Side-chain requirements of a nanobody against an archaeal protein

The surface that the nanobody covers is built from strands, parts of helices and adjoining loops, and it offers both aromatic and charged side chains. It belongs to a pyridoxamine 5'-phosphate oxidase N-terminal domain-containing protein from a Candidatus Bathyarchaeota archaeon. All structures and binding outcomes here are computed, and none has been checked by experiment.

Target sequence: MNHKSVELQEIWKYLDGEPHVFLATVDVDQPRVRPVTLIHLKEKLYVTAGSNDAKVKQIKQNSKTEFCLLLEKDERKGTVRAECIAQIVEDKDVKADVFNNISFAKEFWKSPDDPNYTVIKLKPISFEYMKPETIEAVKIEV

Starting nanobody: EVQLVESGGGVVQPGGSLRLSCVASRIIFGLDQMAWYRQTPGNQRDWLATIIIGDWTWYADSVKGRFTVSRDNAKNTVYLQMNSLRPEDTALYYCRDEENGYWGQGTLVTVSS

Numbering is sequential along each chain, without an antibody scheme. In the starting binder, Phe29 of CDR1 rests against the target's Phe108, Trp109 and Asn116. In CDR2, Ile52 meets target Pro35, and Ile53 meets target Phe104 and Phe108. Glu99 of CDR3 forms salt bridges with target Arg34 and Lys55. Every mutation is in the binder, and each mutant is compared with the template, the best design so far, from which it is made.

The first mutant, p.Gly54Val + p.Glu99Leu, is predicted to bind worse. Gly54 in CDR2 only grazes the target, whereas Glu99 supplements its salt bridges with hydrogen bonds to the backbone of target Ala54 and Lys55. A leucine side chain can do neither, which is a plausible cost, but the mutant cannot be placed reliably and either mutation could be responsible.

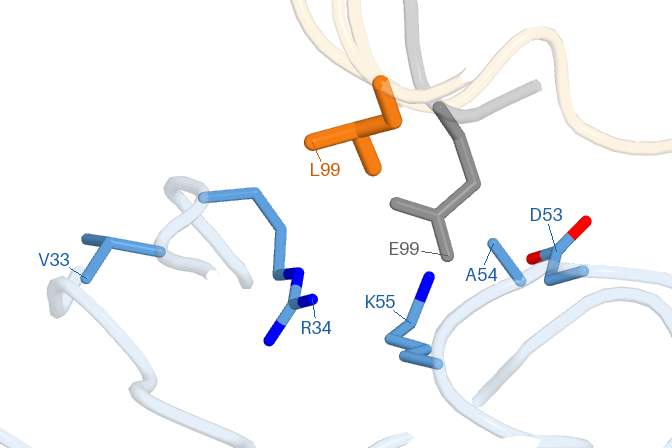
The p.Glu99Leu site near target Arg34, Asp53 and Lys55, with the old side chain gray, the new one orange and target residues blue. Here and below, any dashes link polar atoms that lie close in one sampled model; some don't hold up in repeat predictions, and the text doesn't count them.

Predicted binding is also worse for p.Phe29Trp + p.Asn100Ser. Tryptophan needs more room beside target Phe108 and Trp109, and serine may be too short to keep the hydrogen bond from CDR3 Asn100 to the backbone of target Ala54. Without a dependable pose, both explanations are conjecture.

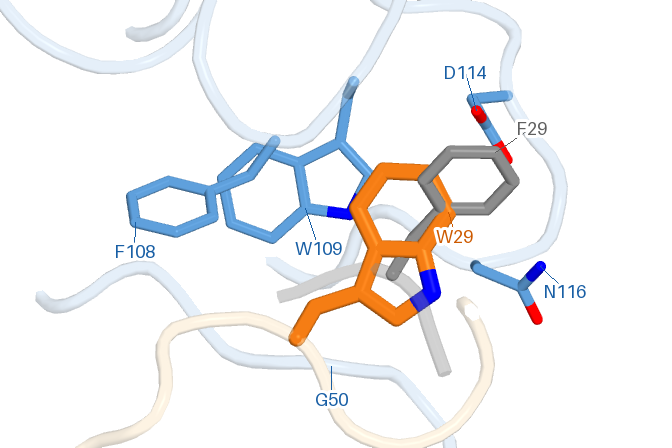
The p.Phe29Trp site with target Phe108, Trp109 and Asn116.

The pair p.Gly30Ile + p.Ile52Met is predicted to bind better and becomes the template. Gly30 in CDR1 shares a backbone hydrogen bond with target Gly50, while its replacement merely brushes target Phe108. Met52 keeps the contact with target Pro35. The pose shifts, so that binder Phe29 exchanges target Asn116 for Ala49 and binder Leu31 settles against target Phe104 and Phe108. This added nonpolar packing may explain the gain, though neither mutation can be credited alone.

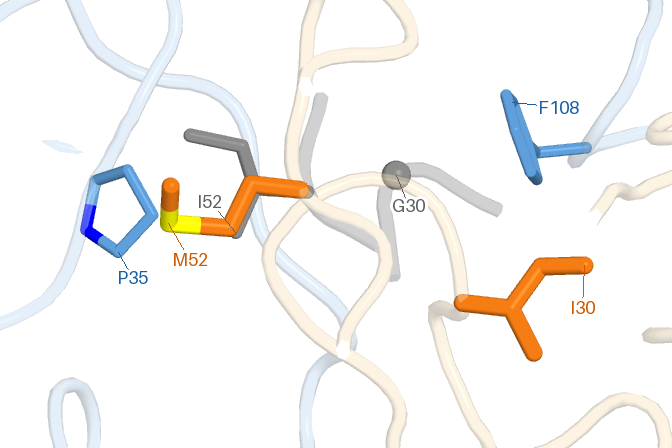
The p.Gly30Ile + p.Ile52Met sites with target Pro35 and Phe108, the old binder superposed on the new pose.

With p.Ile30Phe + p.Ile53Val, the nanobody is predicted to bind worse. Val53 meets target His20, Pro35 and Val36, as Ile53 now does in the template. Phe30 reaches target Phe108 and Trp109, but in the shifted pose binder Phe29 loses both, along with Ala49. The new ring appears to displace its neighbour, and a new hydrogen bond from binder Arg26 to target Asn116 seems too little compensation.

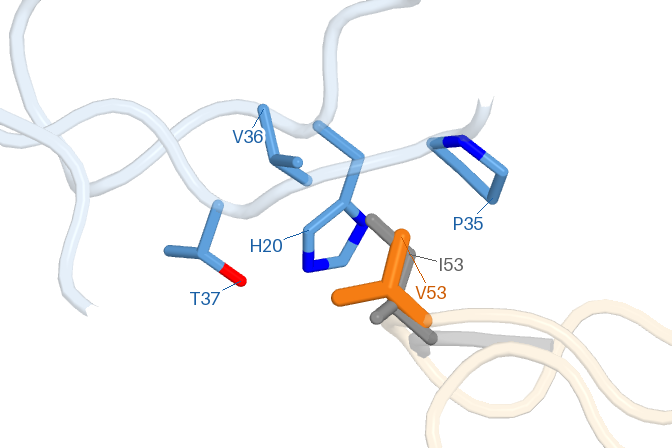
The p.Ile53Val site with target His20, Pro35, Val36 and Thr37.

The mutant p.Ile30Val + p.Asn100Arg is predicted to bind far worse. Valine trims a side chain lying lightly against target Phe108, and arginine puts a long, charged group where asparagine bonds to the backbone of target Ala54. No trustworthy pose emerges, so contacts cannot apportion the loss.

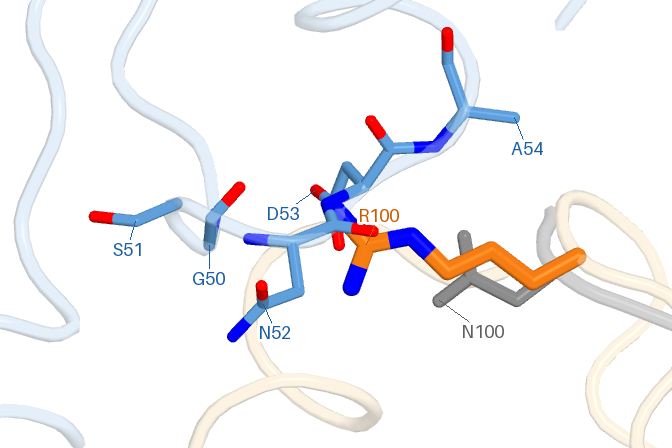
The p.Asn100Arg site with target Asn52, Asp53 and Ala54, the mutant superposed on the earlier design's pose.

For p.Ile30Pro + p.Glu99Arg, the prediction is again far worse binding. The mutant's position on the target is uncertain, but arginine reverses the charge facing target Arg34 and Lys55, probably turning attraction into repulsion. Proline may also constrain the CDR1 backbone.

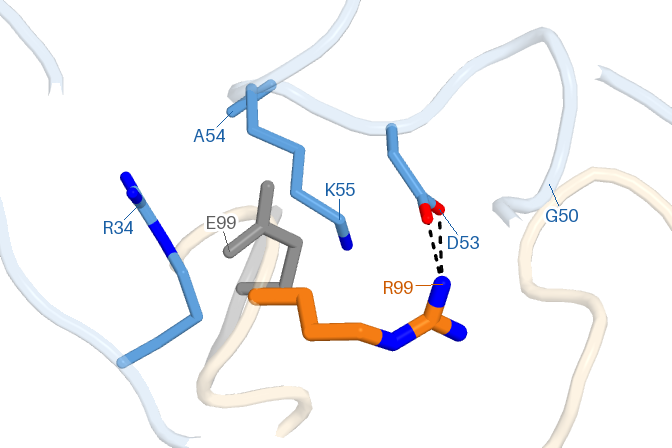
The p.Glu99Arg site with target Arg34, Asp53, Ala54 and Lys55.

The combination p.Ile27Val + p.Glu99Asp is predicted to bind far worse. Ile27 in CDR1 lies against target Asn116, and each mutation removes one carbon. Aspartate keeps the negative charge but may not reach the partners of Glu99. This remains an inference, since the mutations come together and yield no reliable pose.

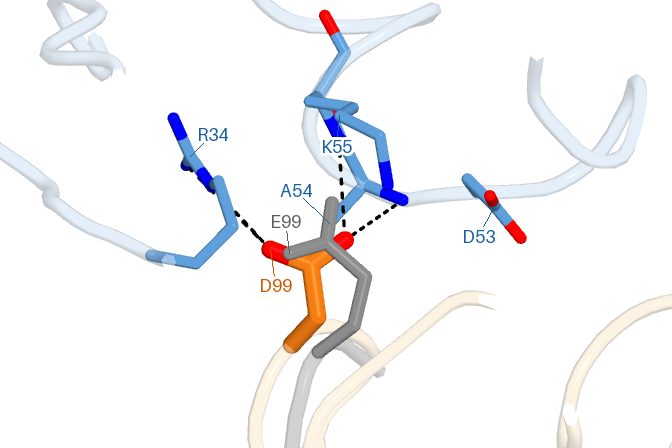
The p.Glu99Asp site with target Arg34, Asp53, Ala54 and Lys55.

On its own, p.Gly54Asp is predicted to bind worse. Where glycine scarcely reaches target His20, aspartate hydrogen bonds to His20 and Thr37 and contacts Phe104. The pose moves and the neighbouring CDR2 residues gain packing, but binder Phe29 loses target Ala49 and Trp109, and binder Leu31 loses target Phe104. The CDR1 contacts surrendered seem to be worth more than those CDR2 acquires.

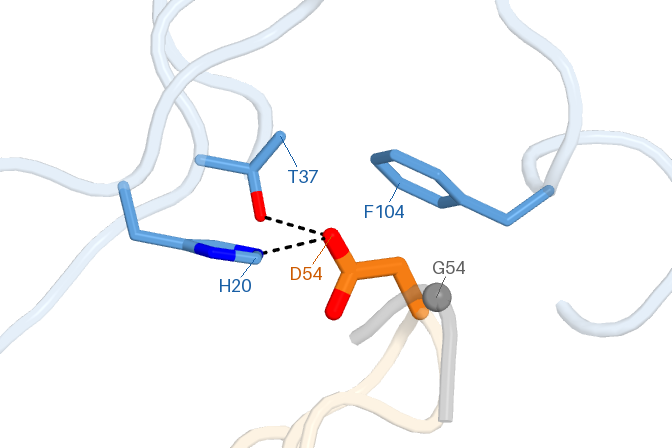
The p.Gly54Asp site with target His20, Thr37 and Phe104, the old binder superposed on the new pose.

Far worse binding is predicted for p.Ile53Tyr. Isoleucine sits against the target's strand residues His20, Pro35 and Val36, where a large phenolic ring may not fit. The mutant has no credible pose in which to check this.

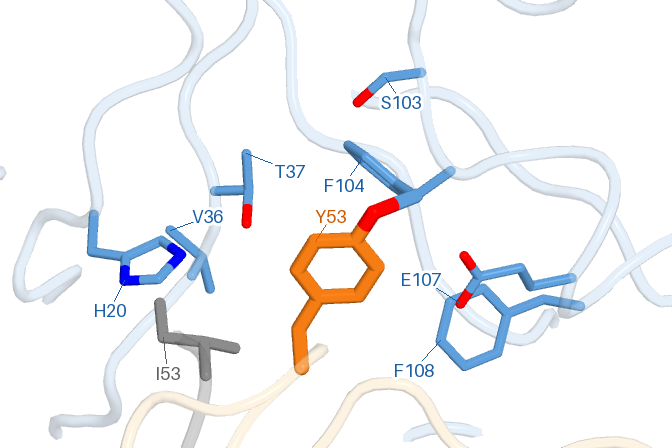
The p.Ile53Tyr site with target His20, Val36, Thr37, Phe104 and Phe108.

The mutant p.Leu31Tyr + p.Gly101Lys is predicted to bind better, and both mutations pass into the template. Tyr31 keeps leucine's contacts with target Phe104 and Phe108, and binder Ile30 now rests more firmly on Phe108. In CDR3, Lys101 replaces a glycine that has no stable contact, and it lies near the like charge of target Arg32. An aromatic ring among aromatic partners is the likelier source of the gain, although this mutant does not isolate it.

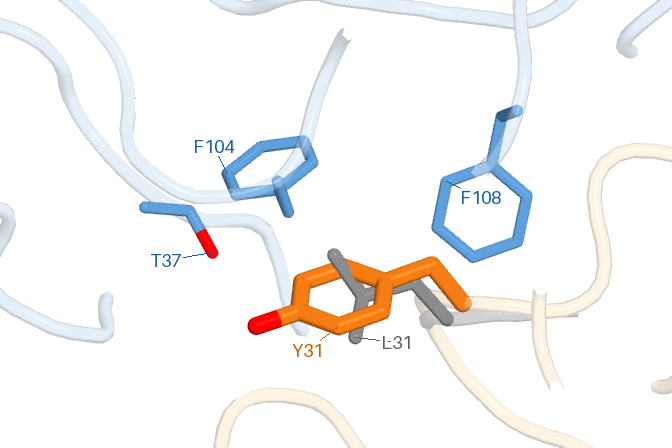
The p.Leu31Tyr site with target Thr37, Phe104 and Phe108.

Carrying p.Phe29Ser + p.Tyr31Leu, the nanobody is predicted to bind far worse. In the template, Phe29 spans target Ala49, Gly50, Phe104, Phe108 and Trp109. Serine retains only Trp109, albeit with a hydrogen bond, and Leu31 just skims target Phe108. Binder Ile53 also loses target His20 and Pro35, suggesting that removing both rings loosens the interface beyond CDR1.

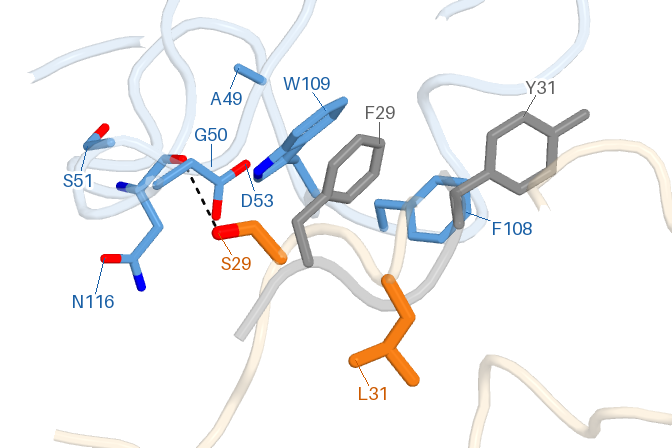
The p.Phe29Ser + p.Tyr31Leu sites with target Ala49, Gly50, Phe108 and Trp109.

The single mutation p.Ile30Leu gives far worse predicted binding. Contact with target Phe108 becomes marginal, binder Phe29 loses target Ala49, and binder Ile53 loses target His20 and Pro35. Because leucine and isoleucine are isomers, shape is the probable cause: branching next to the backbone may help hold the loop in position.

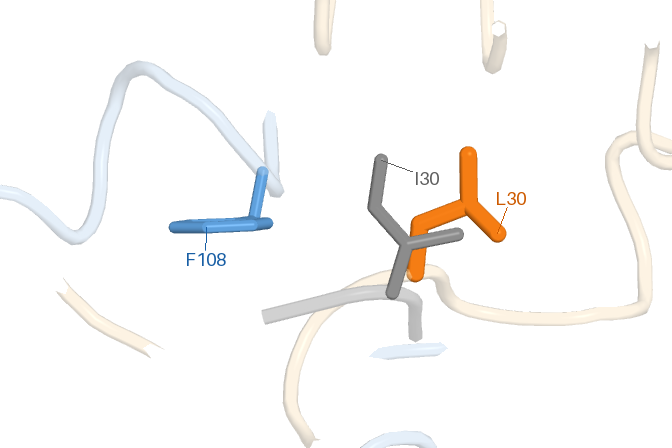
The p.Ile30Leu site with target Phe108.

Made alone, p.Ile53Val is predicted to bind better and joins the template. The smaller side chain still meets target His20, Pro35 and Val36, so the contacts do not explain the gain. The result points to Phe30 as the liability in the earlier pairing, although the template has changed since then.

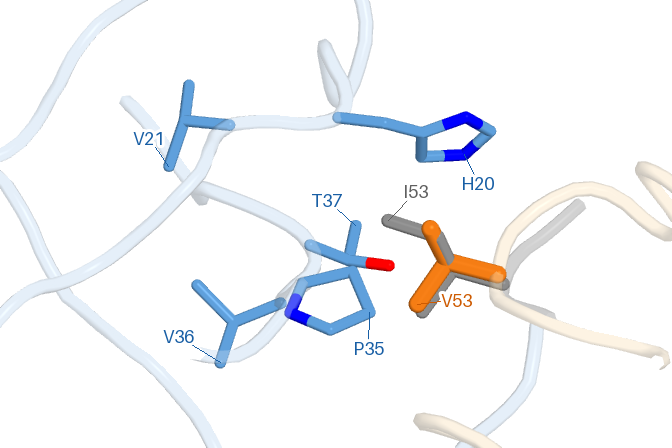
The p.Ile53Val site with target His20, Val21, Pro35, Val36 and Thr37.

The mutant p.Gln33Met is predicted to bind about as well as the template, which keeps its glutamine. Either side chain at this CDR1 position lies against target Pro35, so the contact seems indifferent to a polar or nonpolar tip.

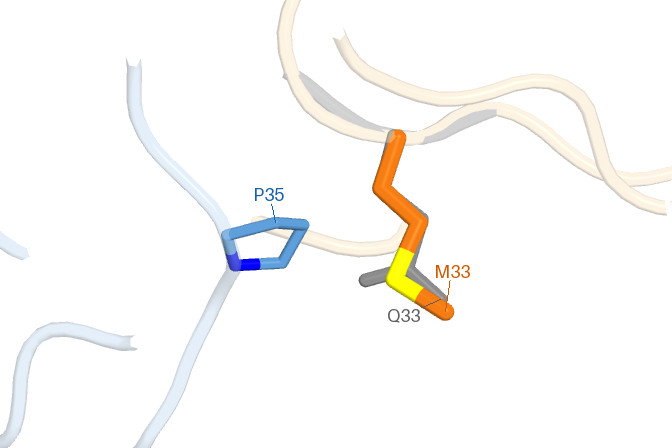
The p.Gln33Met site with target Pro35.

The pair p.Arg26Ser + p.Phe29Thr is predicted to bind far worse. CDR1 loses both the salt bridge from Arg26 to target Asp114 and all the packing of Phe29, and neither replacement holds a lasting contact. In the shifted pose, binder Tyr31 finds target Trp109 and the Thr48 backbone, but binder Ile30, Met52 and Val53 lose target Phe108, Phe22 and His20, respectively. The costs of the ring and the salt bridge cannot be separated.

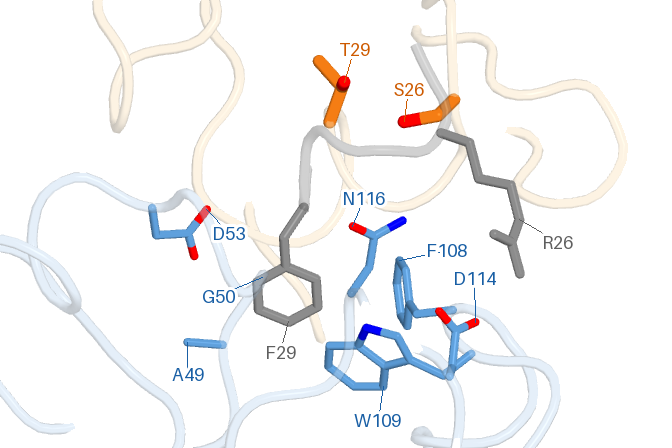
The p.Arg26Ser + p.Phe29Thr sites with target Ala49, Gly50, Phe108, Trp109 and Asp114.

The best design overall is p.Gly30Ile + p.Leu31Tyr + p.Ile52Met + p.Ile53Val + p.Gly101Lys. Its interface is modelled with confidence, and it is predicted to bind far better than the starting nanobody.

Final sequence: EVQLVESGGGVVQPGGSLRLSCVASRIIFIYDQMAWYRQTPGNQRDWLATIMVGDWTWYADSVKGRFTVSRDNAKNTVYLQMNSLRPEDTALYYCRDEENKYWGQGTLVTVSS

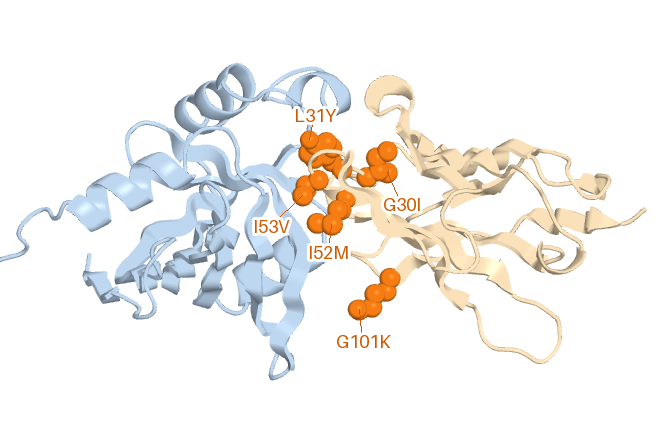
The whole final complex, with the target pale blue, the binder pale orange and side chains that differ from the start as orange spheres.

Against this target, the predictions favor a CDR1 that covers the aromatic patch of Phe104, Phe108 and Trp109, using phenylalanine at binder position 29, isoleucine at 30 and tyrosine at 31. The isoleucine has the most direct support, since the other two are only changed in double mutants. Over the strands around target Pro35, they favor nonpolar CDR2 side chains, methionine at 52 and a compact valine at 53, followed by glycine at 54. At target Arg34 and Lys55, they favor keeping binder Glu99, apparently for both charge and reach, with Asn100 bonding to the nearby target backbone. Binder Arg26 and Asp32 add salt bridges to target Asp114 and Lys55, while position 33 accepts glutamine or methionine.

The predictions disfavor leucine at binder position 30 and tyrosine at 53, and every mutant that replaces Phe29, Glu99 or Asn100 fares worse. They also disfavor additions such as Phe30 or Asp54, which make new contacts in poses that draw Phe29 away from its partners.